# Designing an antibody against a bacterial antibiotic biosynthesis monooxygenase

The target monooxygenase: MVIQYVRYKIEKEDAEKFIAAHRKASEELDNSEVCLGHELTQCEEDPERFILRIEWSSVEDHMNGFRKSVQFRKVFEQIGFFLDAVEEMNHYHLTDIASRRAKGNDIPLSGV

The starting antibody Fv, numbered sequentially along each chain: VH: EVQLQQSGAELVKPGASVKLSCTASGFDKDLLKIHWVKQRPEQGLEWIGRIQLDNGKTKYDPKFQGKATITADTSSNTAYLQLSSLTSEDTAVYYCARDPYYGYWGQGTTLTVSS VL: DIVLTQSQKFMSTSVGDRVSVTCKASQNVGTLLAWYQQKPGQSPKALIYSADIRFSGVPDRFTGSGSGTDFTLTISNVQSEDLAEYFCQQLYKYRITFGGGTKLEIK

Computed backbone of the complex, before any changes:
């Protein structure tokens, strides 16, 4: 499994159009067996910045599977207008450094 | 049919201004960005800038700041490129193209700046 | 600015051959790269977008490859109508730049 991060800088006037286009594109991502998950996040400190995080089964499955599919062409139809807003688009492998607290164990950090 | 139709060739004197046009037709959506590209035989393709037709927002290559002004008329789906203070270096073919990845190009407009 | 370098300005080939046109970006552009064909006296025509995806109607003998900084357009089974100049283009961070072009001569 690899993670693709796509960073966007979207002008405020385009933010609603961007989110709507991404919502339609997410339906095509959901139709792909090699897309294990995805999320679109908006930066708290700069609301013009967005990160799309996509989990792919592998770089090969993304590059040679999904990108050759009808689902990709439909995603491109929805988000292609915003491609000039991309600031980064790379694949990352997980390291063994990860942690997540279980729900109900959200204990405030000591000293804060 | 999807088309980008450009205005005809221009012959102008140094120091003048010129306004070139590019009209989009046959597109399924109103949401368009039109780009302008300069081509000289020995300088290749140079991006000038683009305009978003629905709101008039522009972006420019810094080399063309002060030289080029891109405007639009959304009622006719037409983008305009105005070039000011013309010199012989502005002699080129000017193309319009539609993003993303310029799947559609206009036929080009030849501008000749000559004394 | 992201500089796109096409190291071969001229290439000569024959009908039926396989030829590769290269494009090197001065920094990582991911897959945000396109290829264009310009025949003499014509406007450019799009061949490849997103590094390796053909535009509709483009023959499958045209193949794009690469990501990051090193990209290739491969023309297999070259035809006489492939006489043209080939340009790469990147659209990373809204700053559009083009390669210097590669002129393909068919003998």
């Amino acid at each position: 499994m690899v993670i693709q991060y796509v960073r966007y800088k979207i002008e405020k006037e385009d933010a609603e159009k961007f989110i709507a286009a991404h919502r339609k594109a997410s339906e095509e991502l959901d139709n792909s067996e090699v897309c294990l998950g995805h999320e679109l996040t908006q930066c708290e400190e700069d609301p013009e910045r967005f990160i799309l995080r996509i989990e792919w089964s592998s770089v090969e499955d993304h590059m040679n599977g999904f990108r050759k599919s009808v689902q990709f062409r439909k995603v491109f139809e929805q988000i292609g207008f915003f491609l000039d807003a991309v600031e980064e688009m790379n694949h990352y492998h997980l390291t063994d450094i990860a942690s997540r607290r279980a729900k109900g164990n959200d204990i405030p950090l000591s000293g804060v | 049919e999807v088309q980008l139709q450009q205005s005809g060739a221009e012959l102008v004197k140094p120091g003048a201004s010129v306004k070139l046009s590019c009209t989009a037709s046959g597109f399924d959506k109103d949401l368009l960005k039109i780009h302008w590209v300069k081509q000289r035989p020995e300088q290749g393709l140079e991006w000038i800038g683009r305009i978003q037709l629905d709101n008039g927002k522009t972006k420019y290559d810094p080399k063309f700041q002060g030289k080029a002004t891109i405007t639009a008329d959304t009622s006719s789906n037409t983008a305009y490129l105005q070039l000011s203070s013309l010199t012989s270096e502005d002699t080129a073919v000017y193309y319009c193209a539609r993003d993303p990845y310029y799947g559609y190009w206009g036929q080009g407009t030849t501008l000749t700046v000559s004394s | 600015d992201i500089v796109l370098t096409q190291s071969q300005k001229f290439m000569s080939t024959s009908v039926g051959d396989r030829v590769s046109v290269t494009c090197k970006a001065s920094q990582n552009v991911g897959t945000l790269l396109a290829w264009y064909q310009q025949k003499p006296g014509q406007s450019p025509k799009a061949l490849i977008y997103s590094a390796d995806i053909r535009f509709s109607g483009v023959p499958d003998r045209f193949t794009g490859s690469g990501s990051g900084t090193d990209f290739t357009l491969t023309i297999s089974n070259v035809q006489s109508e492939d006489l043209a100049e080939y340009f790469c283009q990147q659209l990373y961070k809204y700053r559009i730049t083009f390669g210097g072009g590669t002129k393909l001569e068919i003998k």

Every structure and outcome here reflects a computational view of the interface, with nothing measured in a lab.

## The light and heavy loops

Problem: Does light Y94T make this antibody a better binder?

Solution: No, it is predicted to be no different. Threonine gives up the tyrosine's packing on target D84 but keeps the backbone-to-backbone hydrogen bond, so the ring appears dispensable. The starting design remains the reference, the best so far.

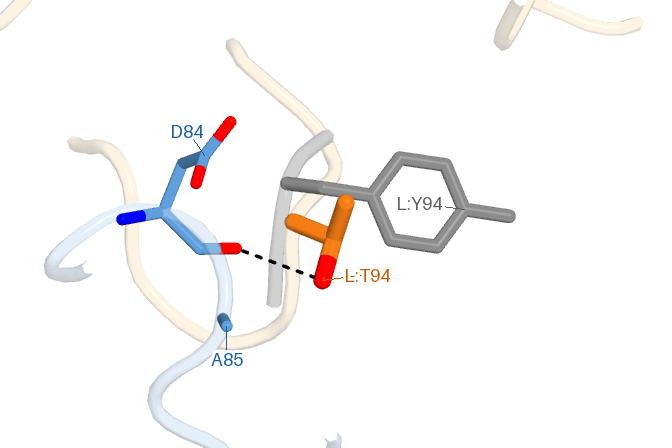
Light Y94T beside target D84 and A85, with the old side chain gray, the new one orange and target residues blue. Each close-up shows one of several predicted models, with close polar atoms joined by dashes; some don't hold up in repeat predictions, and the text doesn't count them.

Problem: Would you regret ordering heavy D54E/light G30N?

Solution: Not really; predicted binding is unchanged, so the reference stands. Heavy E54 keeps the salt bridge to target K17, while light N30 packs on target M89 and hydrogen-bonds to its backbone. Losses may offset this, including hydrogen bonds from light N28 to target N90 and light Y94 to target D84.

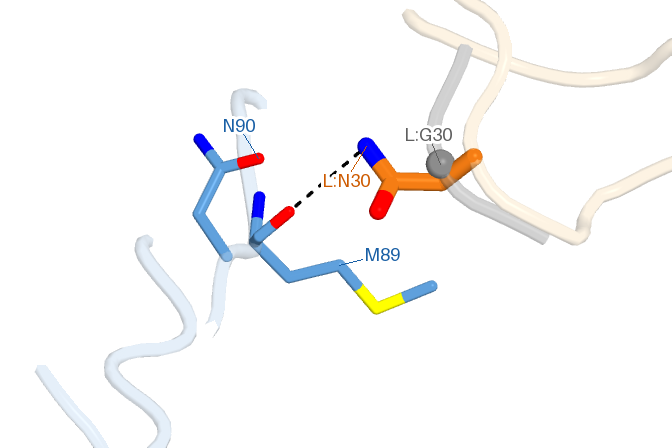
Light G30N beside target M89 and N90.

Problem: What is the call on heavy P100L/light L91I: keep, cut or indifferent?

Solution: Indifferent; modelled binding is flat and neither substitution is kept. In CDR-H3, proline rests on target F76 and G80, whereas leucine only grazes that area. Light I91 packs on target L83 just as leucine does.

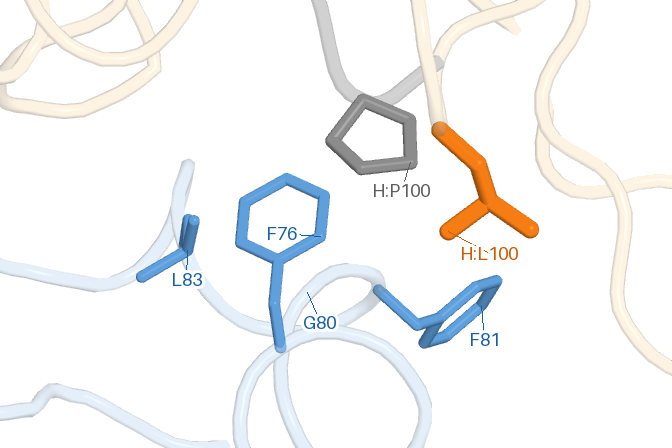
Heavy P100L beside target F76, G80, F81 and L83.

Problem: How does heavy R50N/light L32P affect predicted binding?

Solution: Negatively, so the variant is dropped. Heavy position 50 loses its salt bridge to target D84. In CDR-L1, proline touches target L83 instead of V86 and M89, and light N28 loses its hydrogen bond. Proline may distort this loop, but either substitution could be responsible.

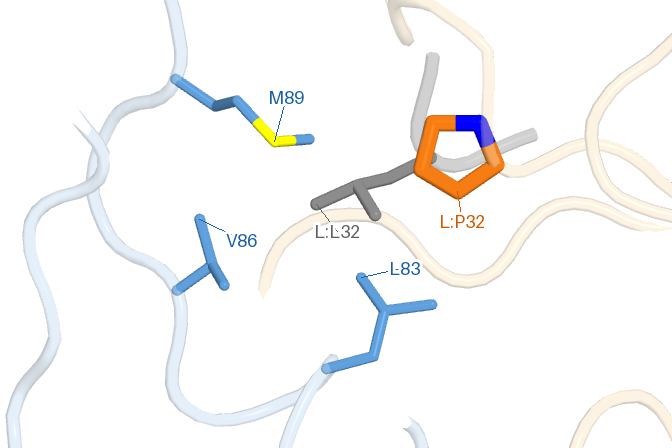
Light L32P beside target L83, V86 and M89.

Problem: Say we engineer in light N28A/I53M. Gain, loss or no real change?

Solution: A predicted loss, and the reference stays. Alanine cannot make the side-chain hydrogen bond to target N90, methionine keeps target F72 but leaves R67, and light Y94 loses its backbone bond to target D84. The same hydrogen bonds vanish harmlessly in heavy D54E/light G30N, so they do not fully explain the decline.

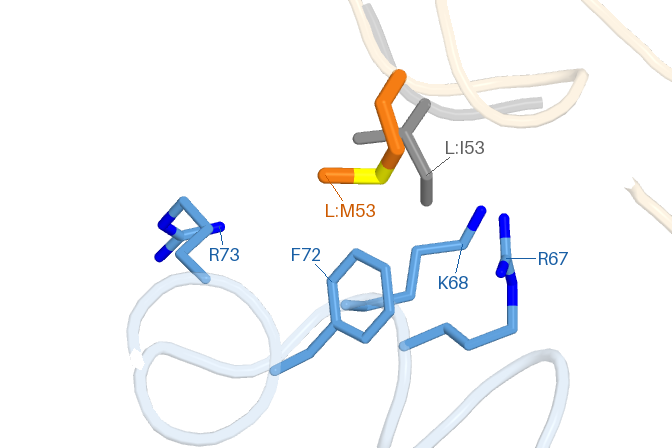
Light I53M beside target R67, K68, F72 and R73.

## Around target F76 and D84

Problem: Does heavy P100V/light Y94N make a better binder?

Solution: Yes, by prediction it does, and it becomes the reference. Heavy V100 packs on target D84, where proline lay against F76 and G80. Light N94 retains the backbone bond and packing at D84, and light L91 now packs there too.

Target D84 loses its salt bridge with heavy R50 but also its unfavorable closeness to heavy D99. A snugger fit with less repulsion may explain the gain, though neither substitution can claim it alone.

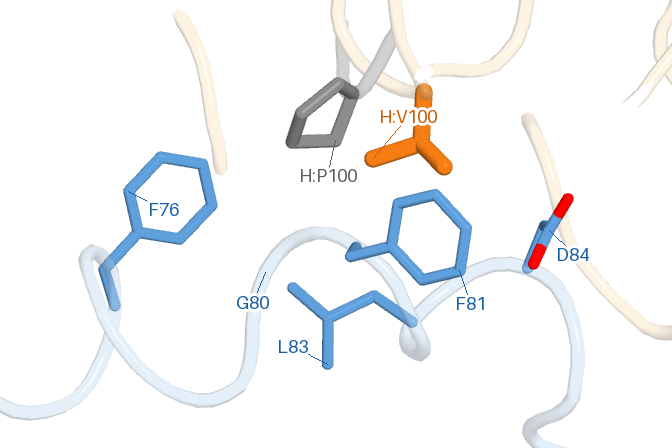
Heavy P100V beside target F76, G80, F81, L83 and D84.

Problem: Is light Y49V an order you would regret?

Solution: Not really; computed binding holds steady, and tyrosine stays. Valine at this framework position still packs on target F76, now joined by light S50. A smaller hydrophobic side chain seems sufficient.

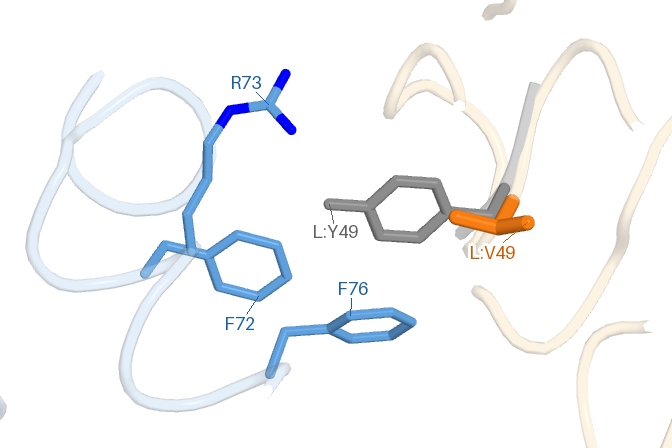
Light Y49V beside target F72, R73 and F76.

Problem: Keep, cut or indifferent on light N94K?

Solution: Cut; predicted binding worsens. Lysine might seem a natural partner for target D84, but it reaches toward target K9 and A85 instead, bonding to the K9 backbone. The backbone bond and packing at D84 disappear, suggesting that this position does better staying with D84.

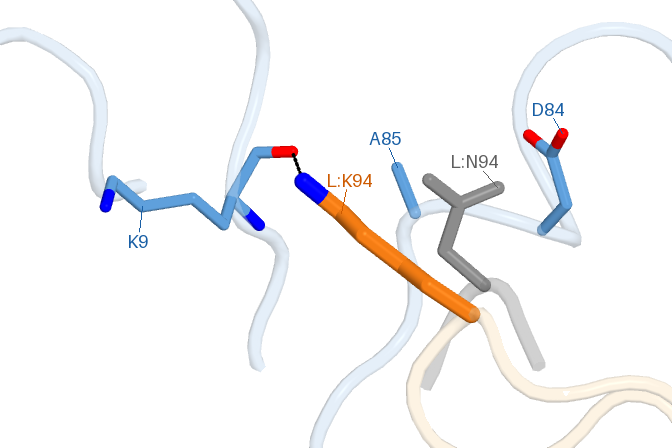
Light N94K beside target K9, D84 and A85.

## The CDR-H2 and CDR-L2 flanks

Problem: What is the effect of heavy K57I/light I53F?

Solution: Neutral, in the prediction, so the reference holds. Heavy I57 replaces salt bridges to target E11 and E13 with packing, and heavy N55 gains a hydrogen bond to target D14. Light F53 adds contact with target R67 to the existing one with F72. The new contacts bring no net benefit.

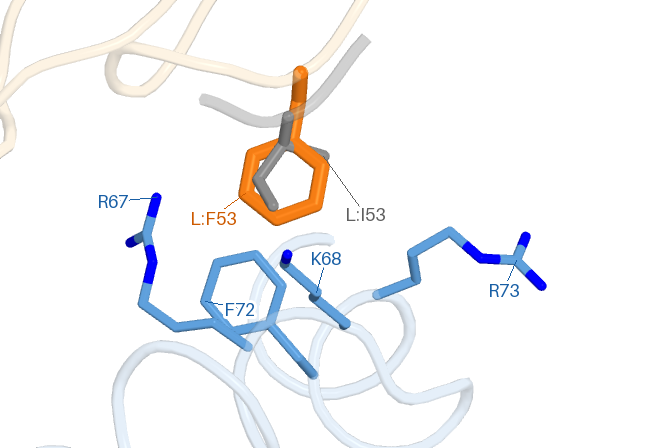
Light I53F beside target R67, K68, F72 and R73.

Problem: Suppose we introduce heavy V100T/light I53K. Gain, loss or neither?

Solution: No real change is predicted, and neither is kept. Heavy T100 trades packing on target D84 for L83 and hydrogen-bonds to the backbone of target G80 and F81. Light K53 keeps target F72 and bonds to the R67 backbone, but brings positive charge near that arginine. Repulsion and the cost of burying polar groups may cancel the new bonds.

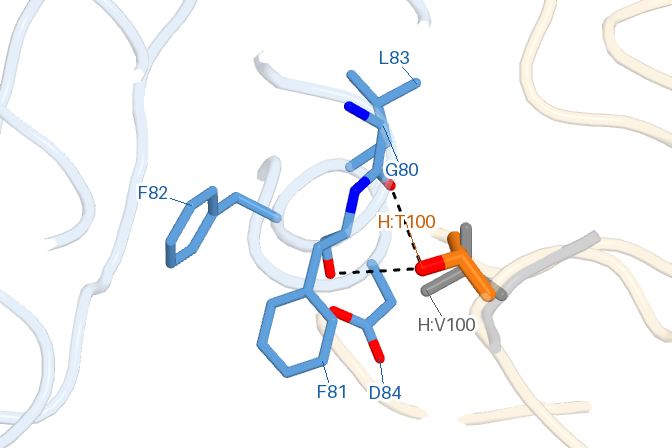
Heavy V100T beside target G80, F81, F82, L83 and D84.

Problem: Does heavy K57I/light G30A improve the binder?

Solution: Yes, predicted binding improves, making this the new reference. Heavy I57 again packs on target E11 and E13 in place of salt bridges, and heavy N55 again bonds to target D14. Light A30 sets a methyl group against target M89, which glycine scarcely reaches.

Since heavy K57I is neutral alongside light I53F, alanine is a tempting explanation. Neither is tested alone, however, so the credit belongs to the pair.

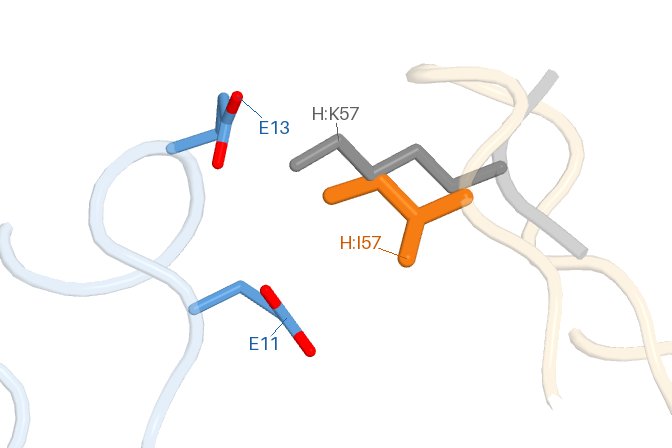
Heavy K57I beside target E11 and E13.

## Along target L83 to N90

Problem: Would you regret ordering light N94S?

Solution: Not really; binding is expected to be about the same, and asparagine stays. Serine still hydrogen-bonds to the backbone of target D84, although the backbone-to-backbone bond goes. Light Y92 gains a bond to the target M89 backbone. A small polar residue seems adequate at light 94.

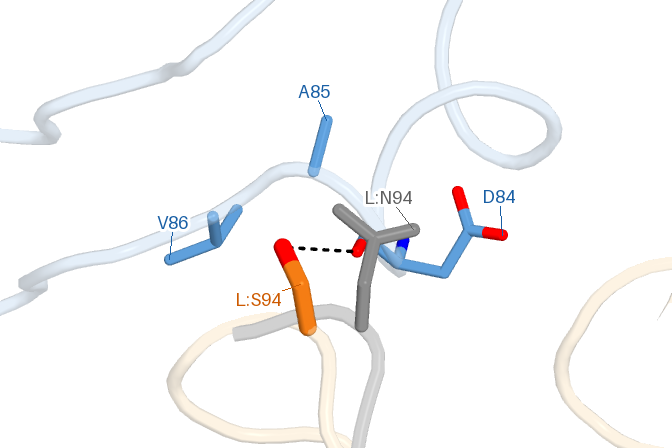
Light N94S beside target D84, A85 and V86.

Problem: What is the call on light L32M/Y92F: keep, cut or indifferent?

Solution: Indifferent; predicted binding is level, leaving the reference in place. Methionine holds target V86 and M89 and adds L83. Phenylalanine loses the hydrogen bond to the target E87 backbone but packs on V86 as well as E87 and E88. That bond therefore seems expendable.

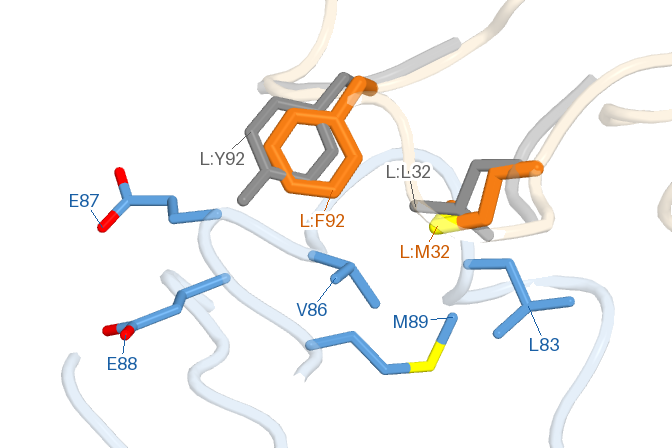
Light L32M/Y92F beside target L83, V86, E87, E88 and M89.

Problem: How does light Y92L affect predicted binding?

Solution: Positively, and this variant becomes the reference. Leucine gives up the bond to the target E87 backbone and the contact with E88, packing on V86 and E87 instead. Light L32 also gains target L83. Light L32M/Y92F makes similar contacts without a gain, so leucine's compact shape may fit this hydrophobic patch better than a ring.

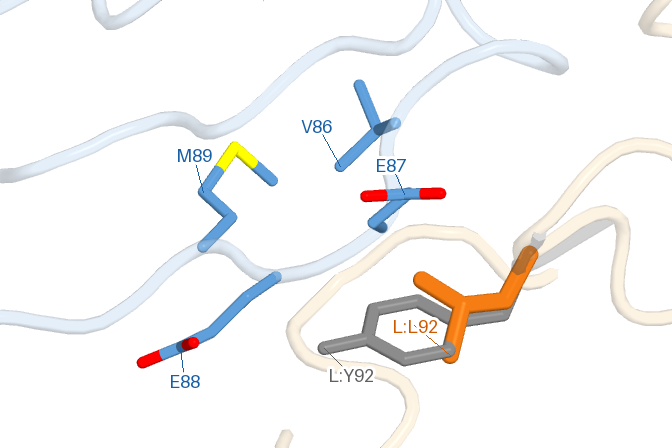
Light Y92L beside target V86, E87, E88 and M89.

Problem: Say we engineer in heavy D54R/light L92Y. Gain, loss or no real change?

Solution: A loss in modelled binding, so both are discarded. Heavy position 54 sits near target D14 and K17, and reversing its charge swaps the partners: it now bridges to D14 and faces like charge at K17. Light Y92 bonds to the target M89 backbone but leaves V86, and light L32 loses target L83. Undoing the favorable leucine could account for the decline, so arginine's own effect is uncertain.

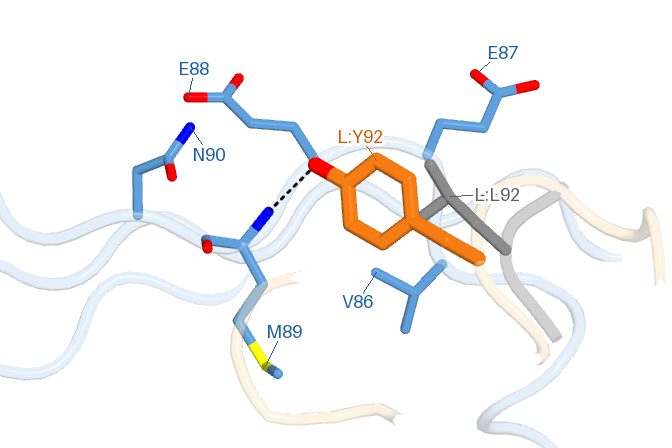
Light L92Y beside target V86, E87, E88, M89 and N90.

Problem: Does heavy V100E/light L32F make a better binder?

Solution: No, it is predicted to make a far worse one, and it is dropped. Heavy E100 abandons target D84 and only brushes G80 and F81. Light N94 loses a hydrogen bond to the D84 backbone, although heavy R50 regains its salt bridge. Light F32 touches the same target L83, V86 and M89 as leucine. An acid near D84 is a plausible problem, but crowding by the ring cannot be excluded.

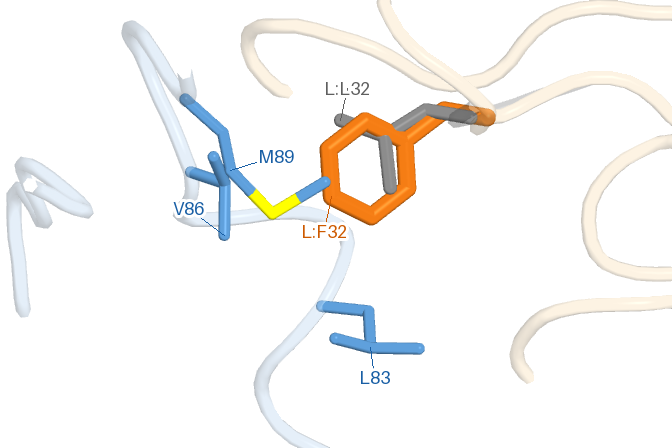
Light L32F beside target L83, V86 and M89.

## What this target wants

The best design carries heavy K57I/P100V and light G30A/Y92L/Y94N. It is predicted to bind far better than the start, with a confidently modelled interface.

Its sequence: VH: EVQLQQSGAELVKPGASVKLSCTASGFDKDLLKIHWVKQRPEQGLEWIGRIQLDNGITKYDPKFQGKATITADTSSNTAYLQLSSLTSEDTAVYYCARDVYYGYWGQGTTLTVSS VL: DIVLTQSQKFMSTSVGDRVSVTCKASQNVATLLAWYQQKPGQSPKALIYSADIRFSGVPDRFTGSGSGTDFTLTISNVQSEDLAEYFCQQLLKNRITFGGGTKLEIK

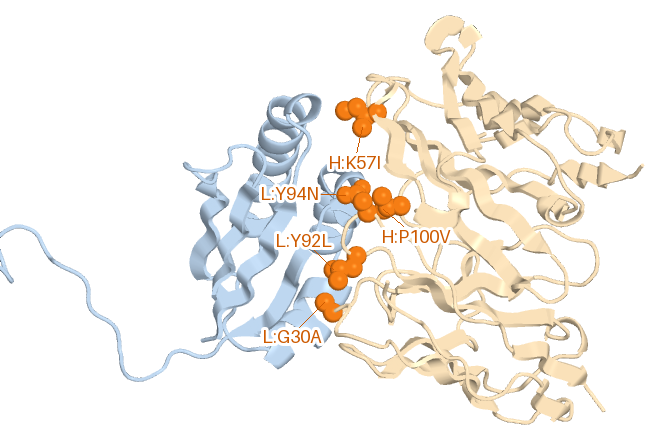
The whole final complex, with the target pale blue, the binder pale orange and side chains that differ from the start as orange spheres.

The predictions favor compact side chains around target D84: valine at heavy 100, with threonine tolerated, and asparagine or serine at light 94. Heavy K33 supplies the salt bridge to D84, and light K93 pairs its backbone with target V86.

Along target L83, V86 and M89, they favor aliphatic packing from light A30, L32, L91 and L92, with leucine at light 92 the only gain traced to a single substitution. Light N28 adds a hydrogen bond to target N90.

On the flanks, heavy L31, K33 and Q52 cover target F81, while heavy Y101 and light Y49 cover target F76. Light D52 pairs with target R67 and K68, and light I53 rests on target F72. An acid at heavy 54 meets target K17, and heavy 57 can be hydrophobic despite the nearby glutamates.

The predictions argue against lysine at light 94 and a return to tyrosine at light 92. They also counsel caution with glutamate at heavy 100, proline or phenylalanine at light 32, and the other substitutions in the weaker variants, all tested only in pairs. Overall, close fit appears to matter more here than extra hydrogen bonds or salt bridges.